# Antibody designs against a putative arsenate reductase from Neisseria gonorrhoeae

Target sequence: MSEIKIFHNPRCSKSRAAVSLLEERGIAAEAVKYLDTPPDLSELKDIFNKLGLESARGMMRVKDDLYKELGLDNPDLDNDALLRAIADHPALLERPIVLGKR

Starting Fv, with VH and VL each numbered sequentially: VH: EVQLVQSGAEVKKPGASVKVSCKASGYTFTYYIMHWVRQAPGQGLEWIGYIQLYEDIRTYARKFQGRVTMTADTSTSTVYMELSSLRSEDTAVYYCARRSSIVASGLAYWGQGTLVTVSS VL: DVQVTQSPSSLSASVGDRVTITCRSSQSLLLSSNRNYLSWYLHKPGKAPQLLIYEASNRASGVPDRFSGSGSGTDFTLTISSLQPEDFATYYCQQDLSSPYTFGQGTKVEIK

Backbone model:
Amino acid sequence: MSEIKIFHNPRCSKSRAAVSLLEERGIAAEAVKYLDTPPDLSELKDIFNKLGLESARGMMRVKDDLYKELGLDNPDLDNDALLRAIADHPALLERPIVLGKR
Amino acid sequence: EVQLVQSGAEVKKPGASVKVSCKASGYTFTYYIMHWVRQAPGQGLEWIGYIQLYEDIRTYARKFQGRVTMTADTSTSTVYMELSSLRSEDTAVYYCARRSSIVASGLAYWGQGTLVTVSS
Amino acid sequence: DVQVTQSPSSLSASVGDRVTITCRSSQSLLLSSNRNYLSWYLHKPGKAPQLLIYEASNRASGVPDRFSGSGSGTDFTLTISSLQPEDFATYYCQQDLSSPYTFGQGTKVEIK
Repeated sequence: MSEIKIFHNPRCSKSRAAVSLLEERGIAAEAVKYLDTPPDLSELKDIFNKLGLESARGMMRVKDDLYKELGLDNPDLDNDALLRAIADHPALLERPIVLGKR
Repeated sequence: EVQLVQSGAEVKKPGASVKVSCKASGYTFTYYIMHWVRQAPGQGLEWIGYIQLYEDIRTYARKFQGRVTMTADTSTSTVYMELSSLRSEDTAVYYCARRSSIVASGLAYWGQGTLVTVSS
Repeated sequence: DVQVTQSPSSLSASVGDRVTITCRSSQSLLLSSNRNYLSWYLHKPGKAPQLLIYEASNRASGVPDRFSGSGSGTDFTLTISSLQPEDFATYYCQQDLSSPYTFGQGTKVEIK
């Protein structure tokens, strides 16, 4: 049985719509409420690798006020620093994220 | 200057609860996670959990799940840790602590500690 | 959970000695940019813990240069190059890669 993992914020309408769509089609999915059970640094590294990103900014809400307020647009920050910022501030995580073949 | 000032020592009976406060100053309170760590007499340091203030998120070590509650009051820049159903083995010094920066590892700033004594 | 184990549990040394404490992690603490998520602390009775080393090898602000950290992956070392009377304390390692952020059991350093 294939598992589909969705990183879900229940306060976000796009995230709710993705979960509702999967439920309407009868597809079993593990809904991860990342604001309630946020991914740790180890899990974020795994997501980063699976997405095939060159920069952790590709999985971040870079237009969010929090991103700017924390100074994360500094180009000298490496991917590990950005992943730590996401671990500490899951709202920075671009959502929803749907991972297949789990 | 970052400062973390904790509430005073407490003496409690088994089965009671205790609520320890940690008042923060010298930085933007909501941008930083607050950790809690304890040390029982003759024991090592033990991580209890943290509260992430911006999104109101909590993570607790499994040992404390169901007995610990962390809260915050942003108007007073104060974090609280409440431990319920106290046992004698909960006698410890409790510390609040914060990282040096948003991205750095390590707990650089510590409160002075709060002794909680649980005795019959 | 990631476990970190220190060795030795205690030691006695004289002022001026070189002291070495090891910390071993049950899982690698190395992440993709060559950062190791291990920190070292000093703890004296009646005082709050003090951060000595972060990310395995970086000395925290105000920490004397006789303290150094080394190692990568699963094996880490704290070195005090010339022990001073104020270095009597218990030393702890901690990992912060994966929650819960576990501490080692501690190493008590006693000054002869």

All structures and outcomes here are computed from predicted binding interfaces rather than measured.

## Design 1

As for changing VL tyrosine 37 to tryptophan and VL serine 98 to histidine, the binder ends up with better predicted binding. The larger ring at VL 37 keeps target Leu41 and Arg84 and also reaches Asp80. VL His98 hydrogen bonds to target Ser42, whereas serine bonded to Asp40. The extra packing may help, but neither change is isolated. This design becomes the incumbent.

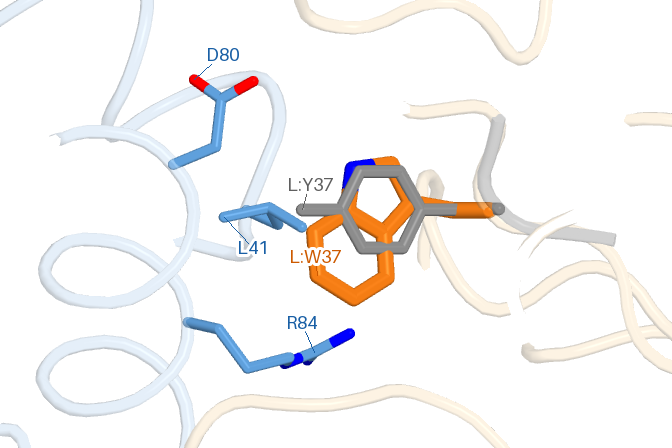
VL tyrosine 37 (gray) to tryptophan (orange), with target Leu41, Asp80 and Arg84 in blue. Here and below, any dashes link polar atoms that lie close in one sampled model; some don't hold up in repeat predictions, and the text doesn't count them.

## Design 2

The next variant takes VH isoleucine 33 to valine, VH glutamine 52 to arginine and VL tryptophan 37 back to tyrosine; predicted verdict, slightly beneficial. VH Val33 still rests against target Asp88. VH Arg52 gives up a bond to that residue's backbone, keeps one to the Ala87 backbone and extends to target Pro38. Its positive charge plausibly suits the nearby aspartate. All three changes carry forward.

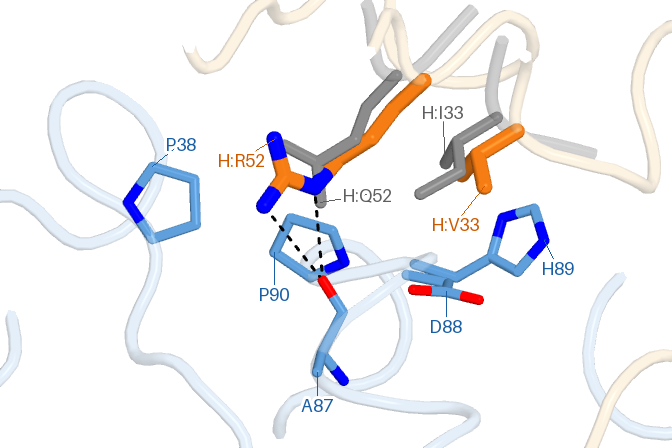
VH glutamine 52 to arginine and isoleucine 33 to valine, near target Pro38, Ala87 and Asp88.

## Design 3

With VL leucine 97 to tyrosine and VL serine 99 to threonine, predicted binding holds. VL Tyr97 adds a bond between its backbone and that of target Ser42, and VL Thr99 adds a side-chain bond to target Asp40. However, VL His98 loses its bond to target Ser42, so gains and losses may cancel. The incumbent stays.

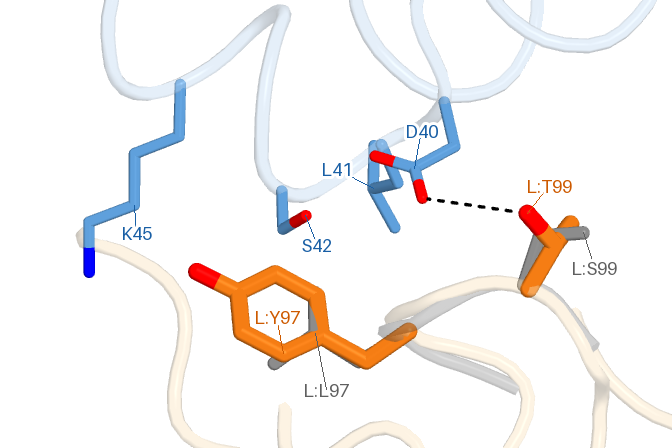
VL leucine 97 to tyrosine and serine 99 to threonine, near target Asp40, Leu41 and Ser42.

## Design 4

As for VH tyrosine 31 to glycine, VH arginine 52 to glutamine and VL histidine 98 to serine, modelled binding ends up slightly worse. Glycine preserves the backbone bond to target His89 but has no side chain to meet Glu69 and Leu70. VH Gln52 falls short of target Pro38, and VL Ser98 returns to target Asp40. Lost packing is a likely cost.

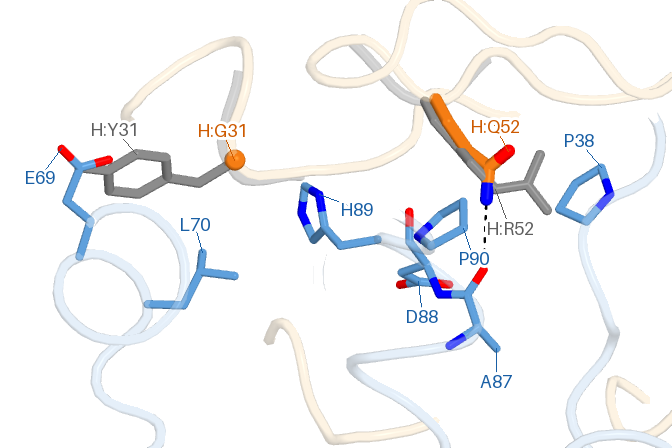
VH arginine 52 to glutamine and tyrosine 31 to glycine, with target Pro38, Glu69, Leu70 and Asp88.

## Design 5

This variant pairs VL leucine 97 to tyrosine with VL histidine 98 to serine; computed verdict, inconsequential. The tyrosine touches target Ser42 but leaves Leu41, while VL 98 switches its hydrogen bond from target Ser42 to Asp40. This stretch of CDR-L3 appears tolerant. Design 2 remains the incumbent.

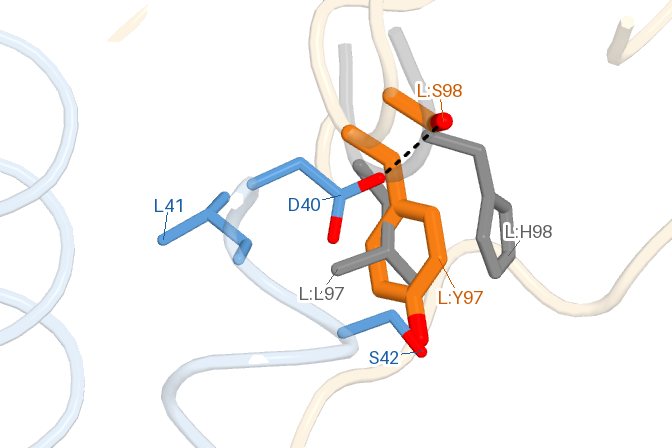
VL leucine 97 to tyrosine and histidine 98 to serine, beside target Asp40, Leu41 and Ser42.

## Design 6

With VH tyrosine 50 to lysine and VH isoleucine 102 to tyrosine, predicted binding worsens. VH Tyr50 only grazes target Ala87 and Asp88, and lysine finds no lasting partner. VH Tyr102 meets target Leu70 as isoleucine did. Elsewhere, VH Arg52 loses target Asp88 and CDR-L3 loses contacts with target Ser42, so the cost may be indirect.

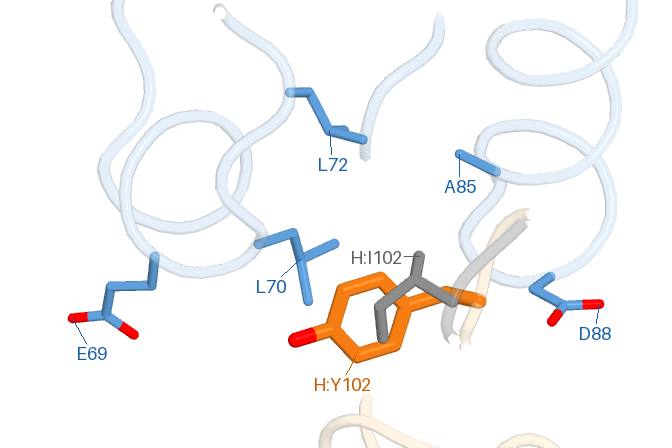
VH isoleucine 102 to tyrosine, with target Leu70, Leu72 and Ala85.

## Design 7

As for VH valine 33 to alanine, VH arginine 52 to glutamine and VL histidine 98 to serine, the binder is expected to end up binding worse. Alanine makes no stable contact where valine touched target Asp88, and VH Ile102 slips off target Leu70. Design 4 shares the other two changes and suffers less, suggesting that alanine is too small here.

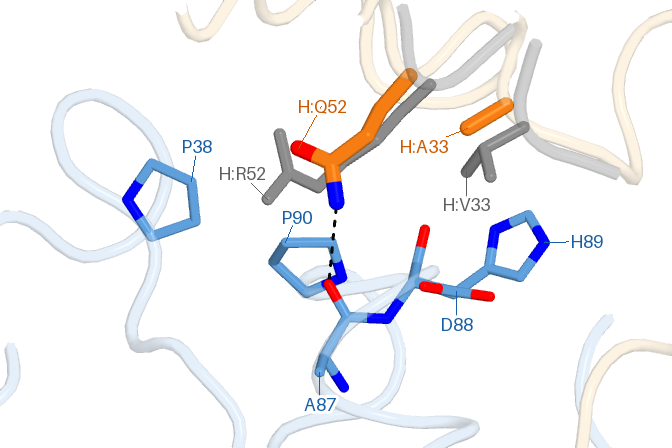
VH arginine 52 to glutamine and valine 33 to alanine, near target Ala87, Asp88 and Pro90.

## Design 8

This variant combines VH valine 33 to arginine, VH arginine 52 to lysine and VH tyrosine 54 to alanine; predicted verdict, strongly detrimental. In the incumbent, these positions cover target Asp88, Pro38, Pro90 and Leu66. The new binder cannot be placed reliably, so its contacts offer no explanation.

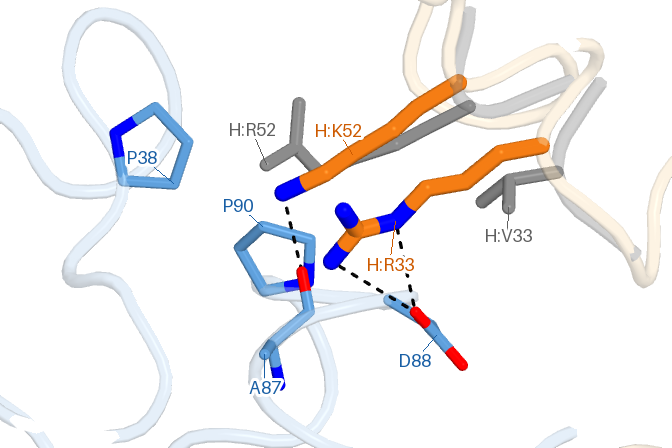
VH arginine 52 to lysine and valine 33 to arginine, with target Pro38, Asp88 and Pro90.

## Design 9

With VH tyrosine 31 to glycine and VL leucine 97 to tyrosine, modelled binding worsens. Glycine again gives up target Glu69 and Leu70, while VL Tyr97 keeps target Leu41 and Ser42. Since that tyrosine is tolerated in designs 3 and 5, the missing ring at VH 31 is the likelier cause.

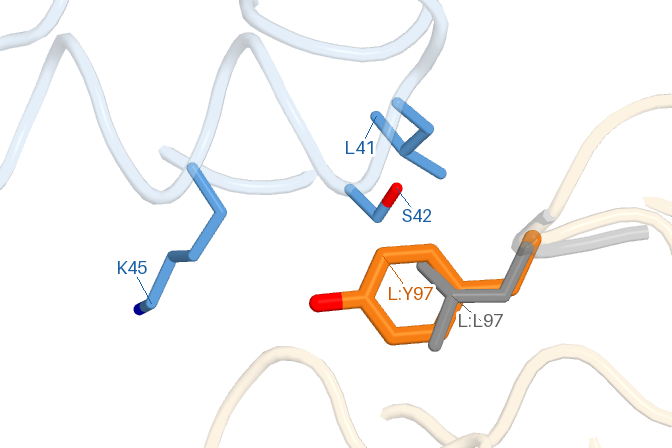
VL leucine 97 to tyrosine, beside target Leu41, Ser42 and Lys45.

## Design 10

As for VH arginine 52 to phenylalanine and VH glutamate 55 to leucine, predicted binding ends up far worse. The original CDR-H2 side chains hydrogen bond to the target's Ala87 backbone and His89, which these hydrophobic side chains cannot do. That may matter, but the modelled pose is too uncertain to interpret.

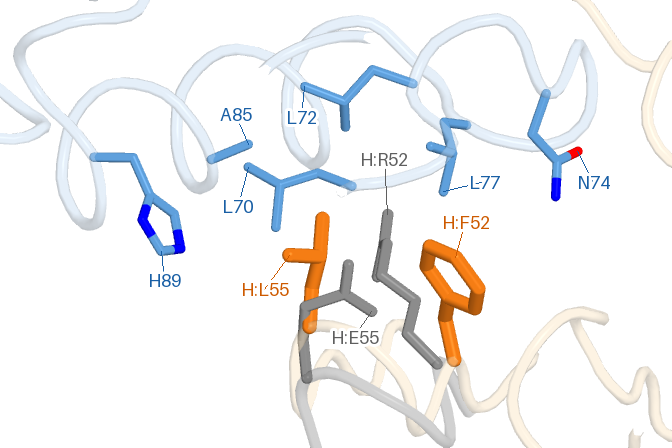
VH glutamate 55 to leucine and arginine 52 to phenylalanine, with the old binder overlaid on the new pose near target Leu70, Ala85 and His89.

## Design 11

This variant takes VH arginine 52 to phenylalanine, VH glutamate 55 to tyrosine and VH isoleucine 57 to tryptophan; computed verdict, strongly detrimental. The rings lie against the target stretch from Asp88 to Ala91, and VH Trp57 bonds to the backbone of target Leu35. Yet the charges and hydrogen bonds at VH 52 and 55 are gone, and aromatic packing apparently does not replace them.

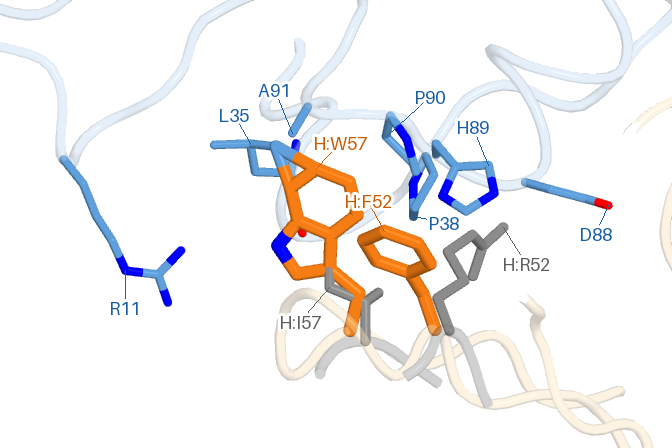
VH arginine 52 to phenylalanine and isoleucine 57 to tryptophan, near target Leu35, Asp88 and Pro90.

## Design 12

With VL histidine 98 to serine and VL serine 99 to threonine, predicted binding improves slightly. The hydrogen bond from VL 98 moves from target Ser42 to Asp40, while VL 99 loses its backbone bond to target Asp40 and only brushes it. These contacts do not clearly explain the gain. Both changes are kept in the new incumbent.

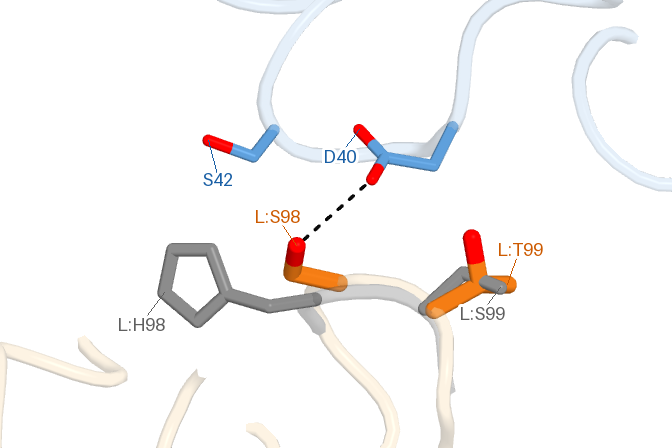
VL histidine 98 to serine and serine 99 to threonine, with target Asp40 and Ser42.

## Design 13

As for VH arginine 99 to tyrosine and VH isoleucine 102 to aspartate, modelled binding ends up far worse. In CDR-H3, tyrosine removes a positive charge near target Arg84 but also the salt bridge to Asp88. VH Asp102 abandons target Leu70 and bonds to His89, bringing negative charge close to Asp88. Both changes probably spoil the charge match with that aspartate.

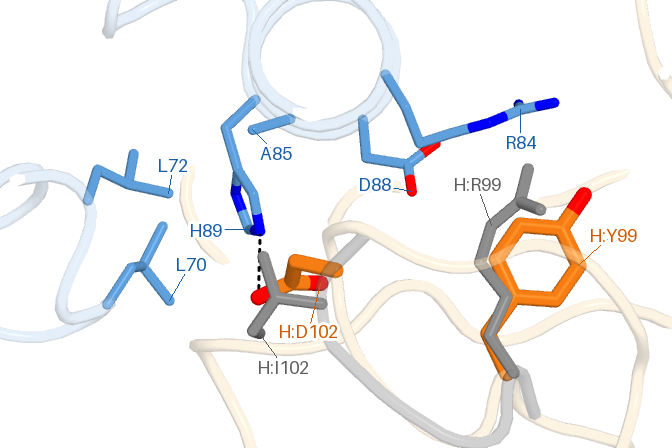
VH isoleucine 102 to aspartate and arginine 99 to tyrosine, near target Leu70, Arg84, Asp88 and His89.

## Design 14

This variant pairs VH valine 33 to glutamate with VL serine 33 to asparagine; predicted verdict, strongly detrimental. The original residues touch target Asp88 and Asp80 respectively. No dependable pose emerges, so repulsion between the new glutamate and target Asp88 remains a guess.

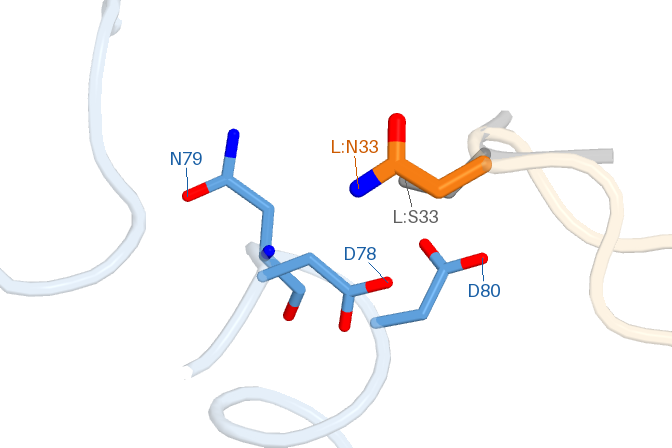
VL serine 33 to asparagine, with target Asp78, Asn79 and Asp80.

## Design 15

With VH arginine 52 to glutamine, VL serine 33 to asparagine and VL threonine 99 to serine, predicted binding probably worsens. VL Asn33 keeps the contacts with target Asp80, and VL Ser99 regains its backbone bond to target Asp40. VH Gln52 bonds to the backbone of target Asp88 but lacks arginine's charge and reach to Pro38, a possible cost.

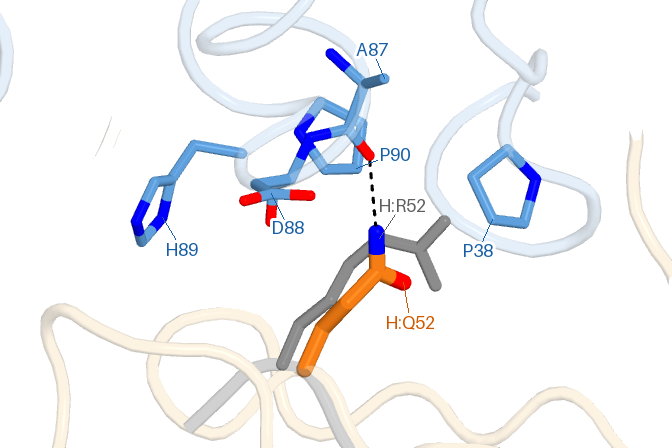
VH arginine 52 to glutamine, near target Pro38, Ala87 and Asp88.

## Design 16

As for VL serine 33 to asparagine and VL arginine 35 to methionine, computed binding ends up worse. Methionine still lies against target Asp80 but cannot keep the salt bridge to Asp78. VL Asn33 loses the backbone bond to target Asp80. CDR-L1 seems to rely on polar contacts with this acidic patch.

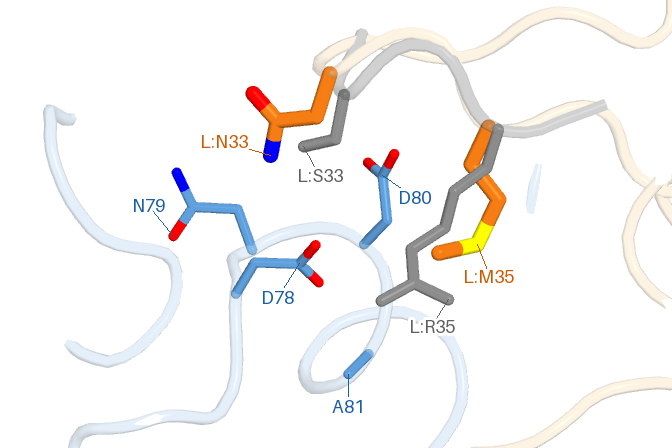
VL arginine 35 to methionine and serine 33 to asparagine, beside target Asp78 and Asp80.

## Design 17

This variant takes VL leucine 31 to tryptophan and VL aspartate 96 to glutamine; predicted verdict, strongly detrimental. Tryptophan keeps target Lys45 and Asp80 but loses Leu41. Neutral glutamine retains the backbone bond to target Arg84 without the salt bridge. Either loss could be responsible.

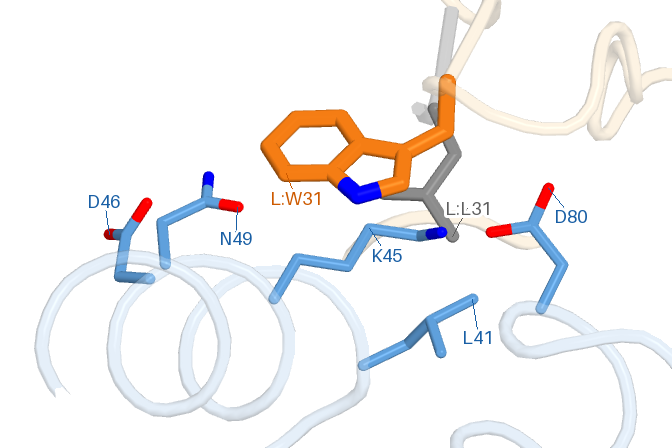
VL leucine 31 to tryptophan, with target Leu41, Lys45 and Asp80.

## The resulting design

Design 12 is the best overall, with far better predicted binding than the start and a moderately confident interface. Its net changes are VH isoleucine 33 to valine, VH glutamine 52 to arginine and VL serine 99 to threonine.

Final sequence: VH: EVQLVQSGAEVKKPGASVKVSCKASGYTFTYYVMHWVRQAPGQGLEWIGYIRLYEDIRTYARKFQGRVTMTADTSTSTVYMELSSLRSEDTAVYYCARRSSIVASGLAYWGQGTLVTVSS VL: DVQVTQSPSSLSASVGDRVTITCRSSQSLLLSSNRNYLSWYLHKPGKAPQLLIYEASNRASGVPDRFSGSGSGTDFTLTISSLQPEDFATYYCQQDLSTPYTFGQGTKVEIK

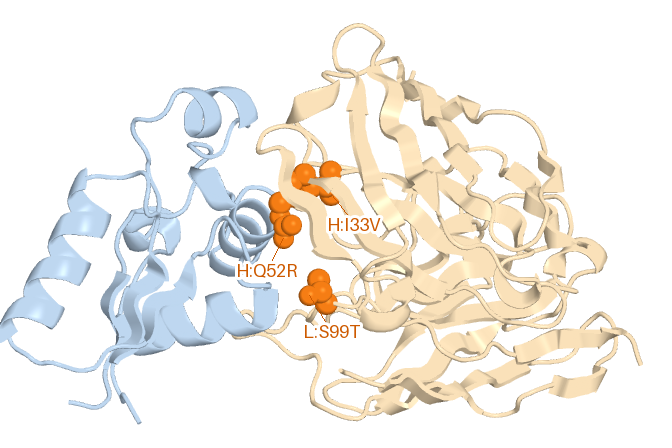
The final complex, with the target pale blue, the binder pale orange and side chains that differ from the start as orange spheres.

## What this target wants

Because changes come in groups, preferences at single positions are inferences. The predictions favor matched charges: VH Arg52 and VH Arg99 around target Asp88, VL Asp96 against target Arg84, and VL Arg35 against target Asp78. They also favor a hydrogen-bonding VH Glu55 at target His89.

For packing, they favor a compact valine at VH 33, a tyrosine at VH 31 over target Glu69 and Leu70, and aliphatic side chains at VH 102 and VL 31 against target Leu70 and Leu41 respectively. VL 97 to 99 are more forgiving.

They disfavor acidic residues near target Asp88, hydrophobic replacements at VH 52 and 55, broken salt bridges, and very small residues at VH 31 or 33.